Our target is a DUF6527 family protein from Gammaproteobacteria: MSAFVAISPVLASASEGSVAFFCKGCDAPHIIHVGQGSGERWSFNGNYERPTFSPSVLVTWSPGRVCHSFIADGRIQYLDDSFHEIAGQTVDLARWAENWEAW

Our starting design is a 94-residue minibinder: MKLRRRRKAFRALLALSFRMVEMLRRGAGSEELADLLQDELREYAKTLSIEELRELFSRAMEMAVGSFPGLSDKEEYKKEMEKAFNIVLEILKQ

Here is the predicted structure of the unmutated complex.
């Protein structure tokens, strides 16, 4: 499977058992491991258009520089400990192709 | 040097870097990572310098390792990825 190919308006393929979304706060893709496999796994509601993943997604760039979020019903809620300007906000997930192609 | 060539190479290296992190999580070593990289780096080395490829790989590696949630030993991942890159660079210099 080719990585970073759109599989819905807001999600892209990653490795087997993983999907990607585009985080506008970090200006970068983030990976979510779903389904069966080794390591940490997220529950996924199976809705590629309006995804819900559980539990929260914590991406650590460096000590004290994290992006922490909940993704539900196609929206991303950034928690207050996120390092970027949209911490504390809830917004629609970014459209994958538009953001990946510009990047 | 053309922006289009650098951007295309960076995107390829970023996708490979995410895949390298996945392989390392599953127990792969630097030699297996080098096998993954060789064909792509050989192709981009036709139009980009080794210095440019190292710059792009370093940025791609940092982004991939940084973007992976739940990754606790990031410096070890970077070390193995850099080792793999250097293996391929030595091959390409011949």
């Amino acid at each position: 499977m080719s990585a970073f190919v759109a599989i819905s308006p807001v999600l892209a393929s990653a490795s087997e058992g993983s999907v990607a979304f585009f985080c506008k706060g970090c200006d970068a893709p983030h990976i979510i491991h779903v389904g069966q496999g080794s390591g940490e796994r997220w529950s996924f509601n199976g809705n590629y258009e309006r995804p819900t993943f559980s539990p929260s997604v914590l991406v650590t760039w460096s000590p004290g520089r994290v992006c922490h979020s909940f993704i539900a019903d196609g929206r991303i809620q950034y928690l207050d400990d996120s390092f970027h300007e949209i911490a504390g906000q809830t917004v629609d997930l970014a459209r994958w192709a538009e953001n990946w192609e510009a990047w | 040097m053309k922006l289009r060539r650098r951007r295309k190479a960076f995107r390829a290296l970023l996708a490979l870097s995410f895949r390298m992190v996945e392989m390392l999580r599953r127990g792969a070593g630097s030699e297996e990572l080098a096998d993954l990289l060789q064909d792509e780096l050989r192709e981009y080395a036709k139009t980009l310098s080794i210095e440019e490829l190292r710059e792009l790989f370093s940025r791609a590696m940092e982004m991939a390792v940084g973007s992976f949630p739940g990754l606790s030993d990031k410096e070890e991942y970077k070390k193995e990825m850099e080792k793999a890159f250097n293996i391929v660079l030595e091959i390409l210099k011949q």

Let's look at the site. Helix 1 of the binder does much of the touching: its F10 rests on the target's W103, its L14, A15 and F18 gather around the target's F4, and F18 also reaches the target's I31. Along the same helix, R11 hydrogen-bonds to the target backbone at W100 and E101, and E22 lies against the target's S15. Further on, the binder's M63, in helix 3, meets the target's W61, and its P69, in a loop, meets the target's W42.

All the structures and binding outcomes here come from computation, not from measurement. We compare each mutant with the working design, which is the highest-ranked sequence up to that point.

## Serine 67 to methionine

We begin with S67M, which ranks better than the starting design. This position is in the binder's helix 3, where serine only grazes the target's I31. Methionine nestles among the target's F4, P29 and I31, and its backbone hydrogen-bonds to that of I31. Filling this nonpolar patch probably outweighs the loss of the bond from the binder's R11 to the target's W100 backbone. S67M becomes the working design.

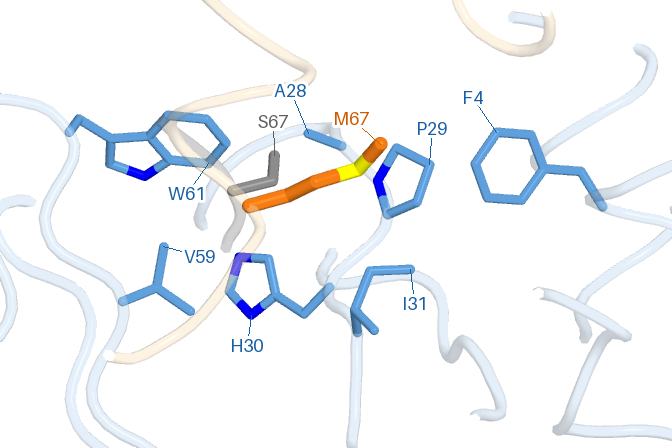
S67M, with the old side chain in gray, the new one in orange, and target residues including F4, P29 and I31 in blue. These views use one predicted model apiece and draw its polar contacts as dashes; the discussion ignores those that don't recur across predictions.

## Glutamate 22 to isoleucine

E22I is expected to be a weaker binder. In helix 1, the glutamate both touches the target's S15 and hydrogen-bonds to it. Isoleucine keeps the touch but cannot make the bond. Although the binder's R11 regains its bond to the target's W100, this spot seems to prefer a polar partner, and we keep glutamate.

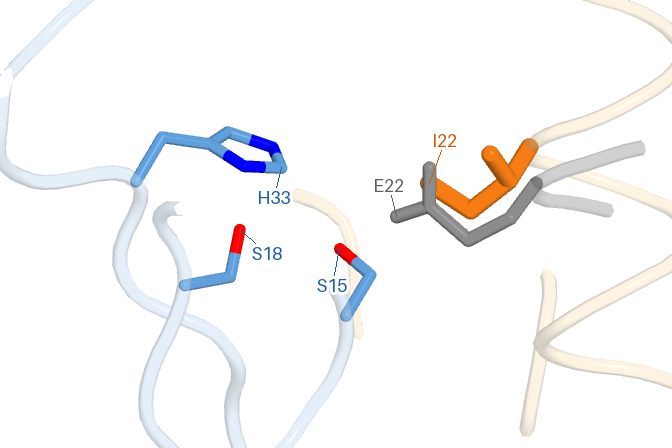
E22I beside the target's S15, S18 and H33.

## Methionine 67 to leucine

With M67L, the design comes out behind in the prediction. Methionine sits against the target's F4, P29 and I31, whereas the leucine mutant cannot be placed on the target with confidence. Leucine is also nonpolar, so its shorter, branched shape may be the difficulty, but we have no reliable contacts to check.

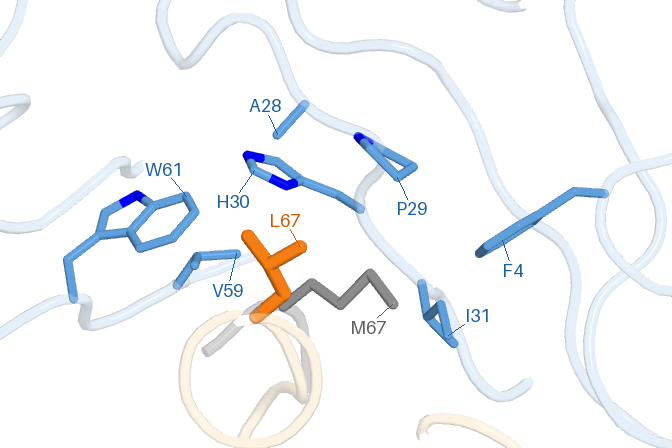
M67L with the target's F4, P29, I31 and their neighbors.

## Methionine 67 to histidine

M67H ranks worse. A flexible, greasy chain gives way to a polar ring, and again no dependable binding arrangement emerges. The ring plausibly suits the target's F4, P29 and I31 poorly, and methionine stays.

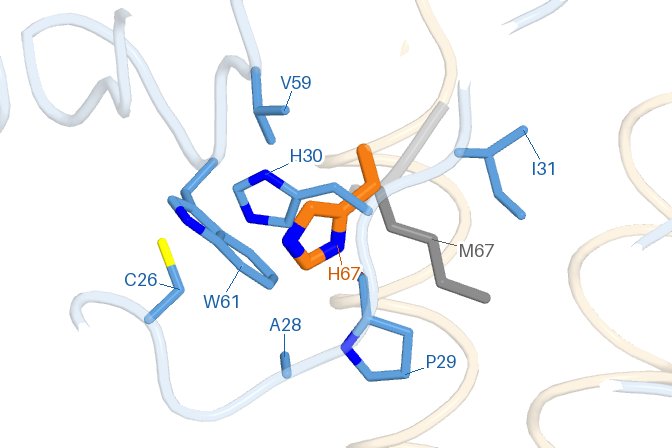
M67H among target residues including P29, H30 and I31.

## Alanine 15 to tryptophan

A15W leaves the ranking about where it was. The alanine, in helix 1, touches the target's F4. Tryptophan spreads across the target's M1, S2, A3, F4 and A14 and hydrogen-bonds to the S2 backbone. The binder's R11 and R25 also gain bonds to the target backbone, at W100 and S38 respectively. The contacts don't explain why all this brings no benefit, and we retain alanine.

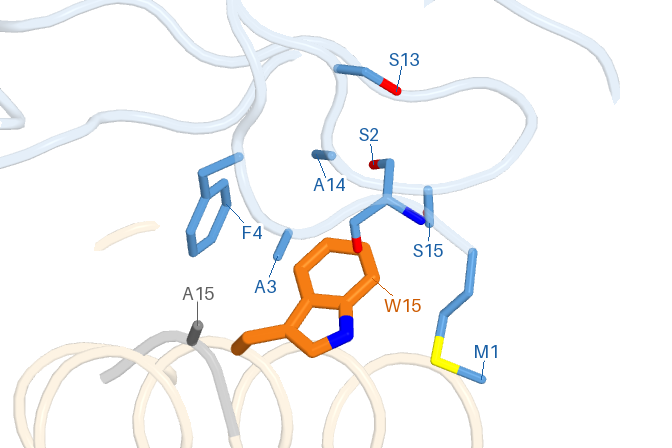
A15W near target residues including M1, S2, A3, F4 and A14.

## Phenylalanine 68 to tyrosine

For F68Y, the prediction is essentially a tie. In the loop after helix 3, phenylalanine lies against the target's I31 and H33. Tyrosine keeps only H33, which the binder's P69 now touches too. The trade appears even, so phenylalanine remains.

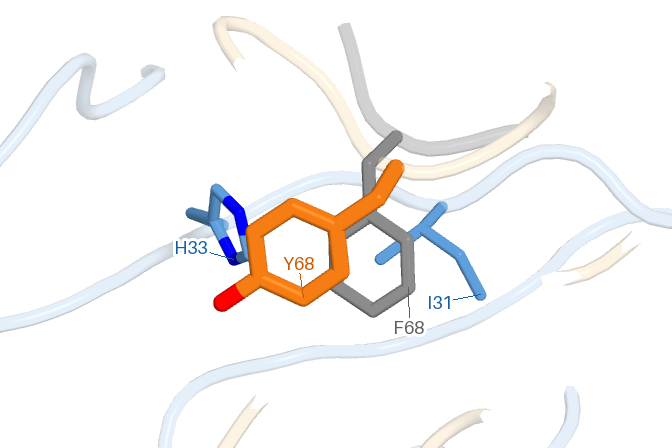
F68Y next to the target's I31 and H33.

## Methionine 67 to phenylalanine

M67F is computed to be unfavorable. Where methionine settles against the target's F4, P29 and I31, phenylalanine leaves the binder's placement uncertain. Perhaps a rigid ring cannot adapt to the space as methionine does.

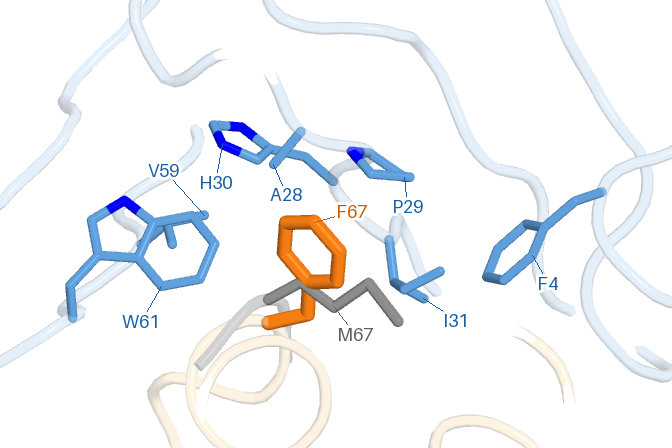
M67F laid onto the earlier design's pose, near the target's F4, P29 and I31.

## Methionine 23 to alanine

M23A makes no real difference to the ranking. Neither side chain at this helix 1 position is in consistent contact with the target, so trimming it presumably costs the interface little. We leave the methionine in place.

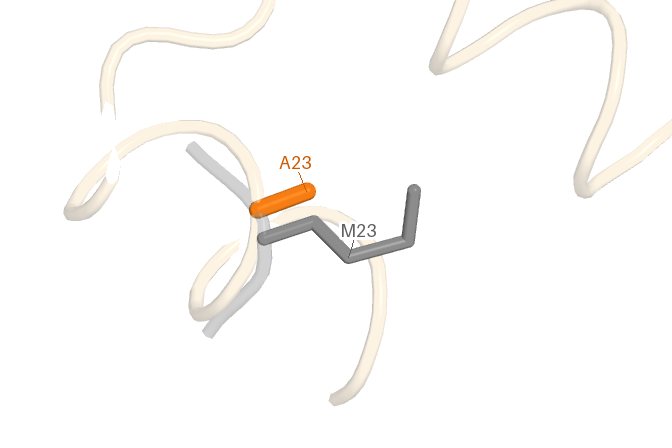
M23A, with no target residue close enough to be drawn.

## Methionine 67 to tyrosine

M67Y comes out roughly level with the working design. But look at where it goes: the binder docks differently. Tyrosine leaves methionine's patch at the target's F4, P29 and I31, lies against M1, A3 and A14, and makes a hydrogen bond involving backbone with the target's S15. The tie therefore doesn't show that a ring fits the original patch. We stay with methionine.

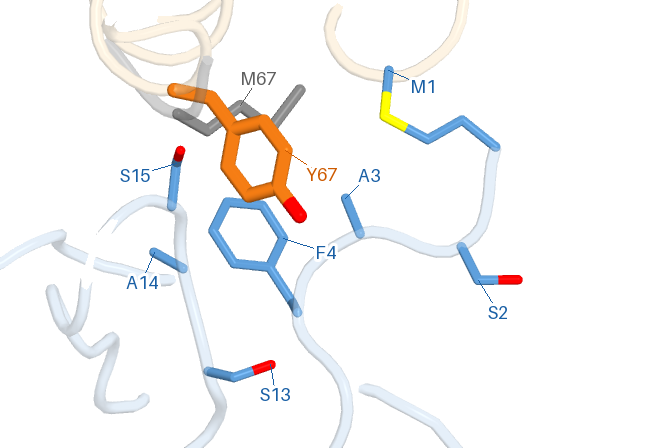
M67Y with the old binder laid onto the new pose, near the target's M1, A3, A14 and S15.

## Leucine 14 to tyrosine

L14Y falls behind in the prediction. The leucine, in helix 1, fits against the target's F4, W100 and W103. Tyrosine keeps F4 but abandons both tryptophans for the target's P29, hydrogen-bonding to its backbone. The binder shifts: its M67 exchanges the target's P29 for V59, its M63 loses the target's W103, and its P69 loses the target's W42. The larger ring seems to disturb more than its new bond repays, so leucine stays.

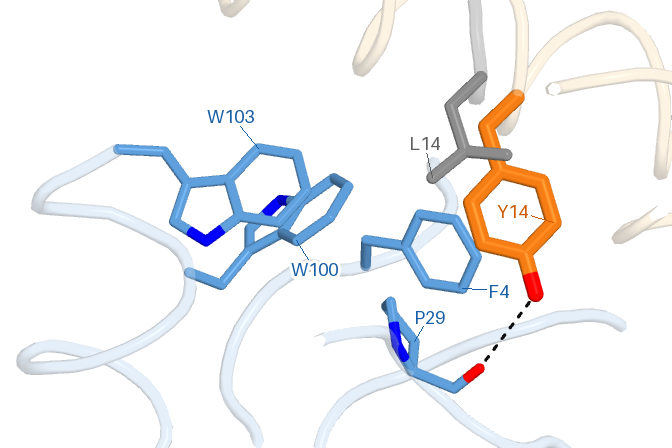
L14Y with the target's F4, P29, W100 and W103.

## Proline 69 to alanine

P69A ranks far better. Proline, in the loop after helix 3, touches the target's I31, W42 and V57. Alanine keeps W42 and forms a backbone-to-backbone hydrogen bond with I31, which lies in a target strand. Why might that be? Proline has no backbone NH to donate, so replacing it probably frees the loop to pair with the strand.

Helix 1 adjusts too. The binder's R11 leaves the target's W100 and bonds to the W103 backbone, its A15 moves from the target's F4 to A3, and its E22 gains the target's H33. We carry P69A forward alongside S67M.

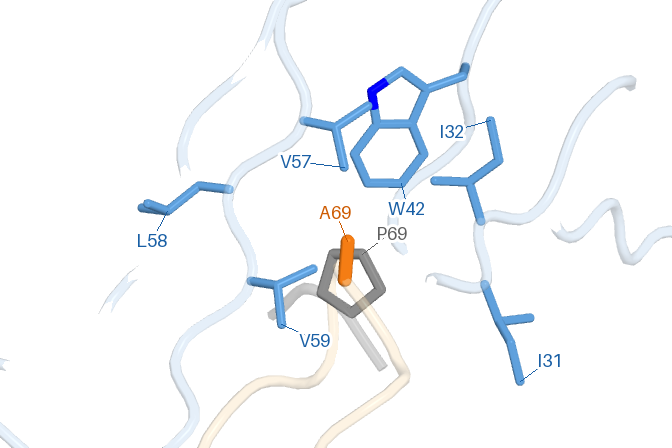
P69A near target residues including I31, W42 and V57.

## Alanine 15 to glutamine

A15Q is computed to be about neutral. Glutamine touches the target's M1 and A3, just as alanine now does. Taken with the tryptophan mutant, this suggests a position that has room for larger side chains without rewarding them. Alanine stays.

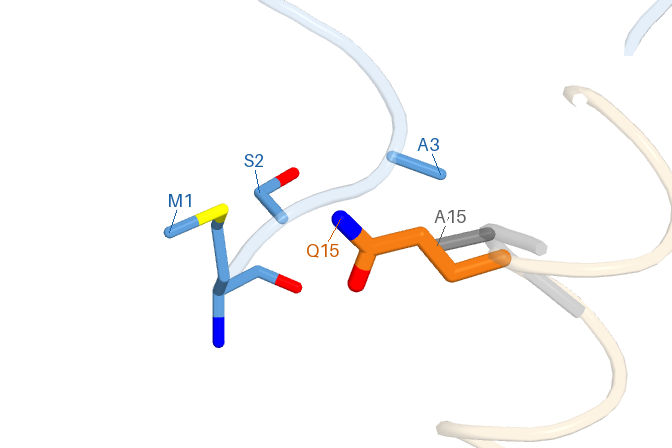
A15Q beside the target's M1, S2 and A3.

## Arginine 11 to methionine

R11M is expected to be a stronger binder. At this point the arginine, in helix 1, hydrogen-bonds to the backbone of the target's W103. Methionine gives up that bond and lies against both W100 and W103. Covering these aromatic residues with an uncharged, flexible chain is apparently worth more than the polar contact. R11M joins the working design.

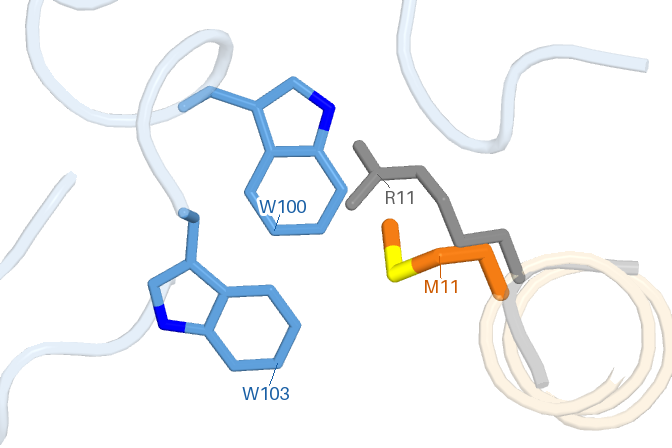
R11M with the target's W100 and W103.

## Arginine 19 to isoleucine

R19I comes out far behind in the prediction. The arginine, in helix 1, only brushes the target's M1, while isoleucine presses against M1, S2 and A3. The neighbors change as well. The binder's E22 loses its hydrogen bonds to the target's S15 and H33 and ends up near the target's E16, another negative charge. The binder's F18 trades the target's A3 for S15, and its R26 gains a salt bridge to E16. The disruption around E22 is the likeliest cost, and we keep arginine.

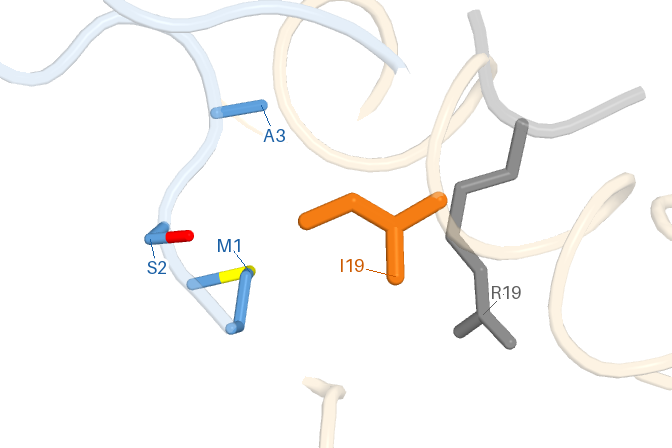
R19I next to the target's M1, S2 and A3.

## Leucine 24 to isoleucine

With L24I, the ranking hardly moves. This helix 1 position makes no lasting contact with the target as either residue, and the two are chemically very similar. Leucine is retained.

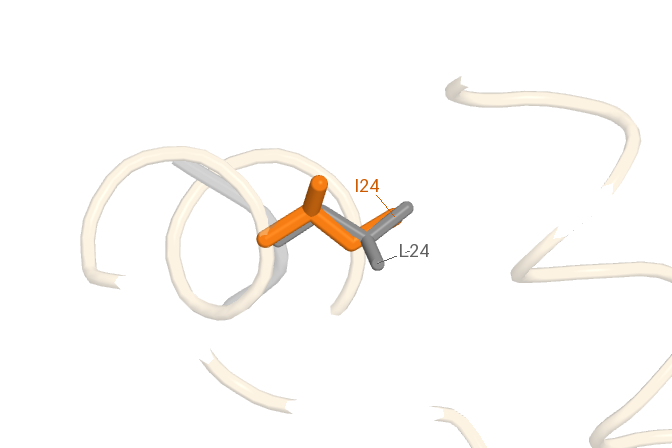
L24I, with no target residue near enough to show.

## Leucine 92 to valine

L92V also ranks on a par with the working design. We are now in helix 4, where neither leucine nor the smaller valine reliably engages the target, which probably explains the indifference. We don't adopt it.

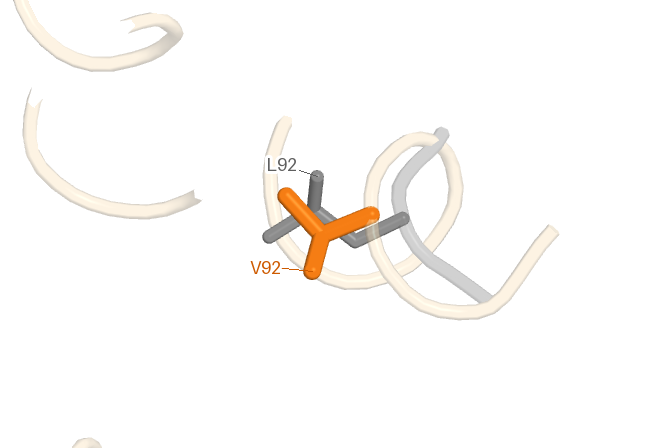
L92V, with no target residue within drawing range.

## Glycine 66 to asparagine

G66N is expected to bind about as well as the working design. Glycine, in helix 3, skims the target's V59, T60 and W61. Asparagine leans on W61 and hydrogen-bonds to its backbone, but the binder's M63 loses its own contact with that tryptophan. Gain and loss seem to cancel, so glycine stays.

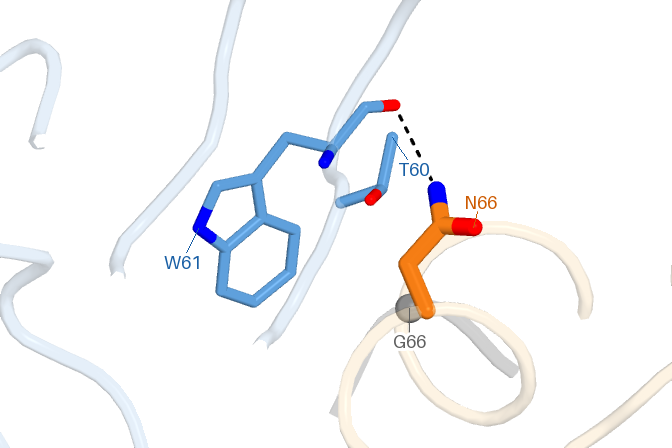
G66N beside the target's T60 and W61.

## Glycine 66 to phenylalanine

G66F ranks worse. Phenylalanine reaches the target's W61, which glycine only skims, but now the binder's M63 and M67 both lose it. Unlike asparagine, the ring offers no hydrogen bond in return. A side chain here appears to compete with its neighbors for W61, and we keep glycine.

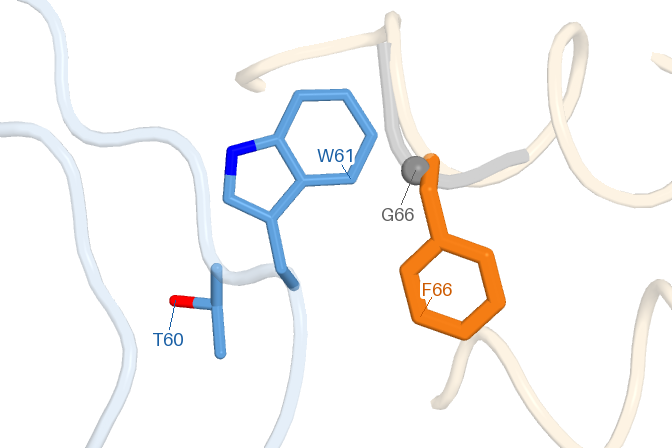
G66F with the target's T60 and W61.

## The resulting design

The best design overall carries R11M/S67M/P69A. It ranks far better than the start, and its interface is predicted with confidence.

Here is its sequence: MKLRRRRKAFMALLALSFRMVEMLRRGAGSEELADLLQDELREYAKTLSIEELRELFSRAMEMAVGMFAGLSDKEEYKKEMEKAFNIVLEILKQ

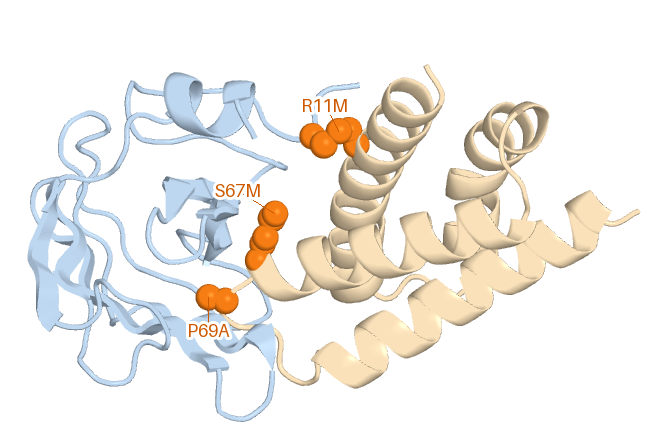
The whole final complex, with the target in pale blue, the binder in pale orange, and side chains that differ from the start as orange spheres.

## What this target wants

First, the predictions favor backbone pairing with the target's strand at I31. The binder's M67 and A69 both hydrogen-bond there, with F68 between them covering the target's I31 and H33. At position 69, alanine is strongly preferred to proline. At 67, flexible methionine does better than serine, leucine, histidine or phenylalanine, and tyrosine matches it only by docking differently.

Second, they favor well-fitted nonpolar side chains over the target's tryptophans. The binder's F10, M11, L14, M63 and M67 surround W103, with M11 also on W100 and the other two methionines on W61. The binder's F18 extends this surface to the target's F4 and I31. Methionine is preferred to arginine at 11 and leucine to tyrosine at 14, while glycine at 66 leaves W61 to its neighbors.

Third, they favor a polar edge. The binder's E22 hydrogen-bonds to the target's S15 and H33, and its R25 to H33 and the S38 backbone. The binder's R7 and K74 reach the target backbone at W103 and T60, although R7, R25 and K74 were never varied.

The things to avoid, according to these predictions, are isoleucine at binder positions 19 and 22, proline at 69, and bulky rings at 14 and 66. The changes tried at 15, 23, 24, 68 and 92 matter little. Extra contact alone earns nothing dependable here, so judge each new side chain also by what its neighbors lose.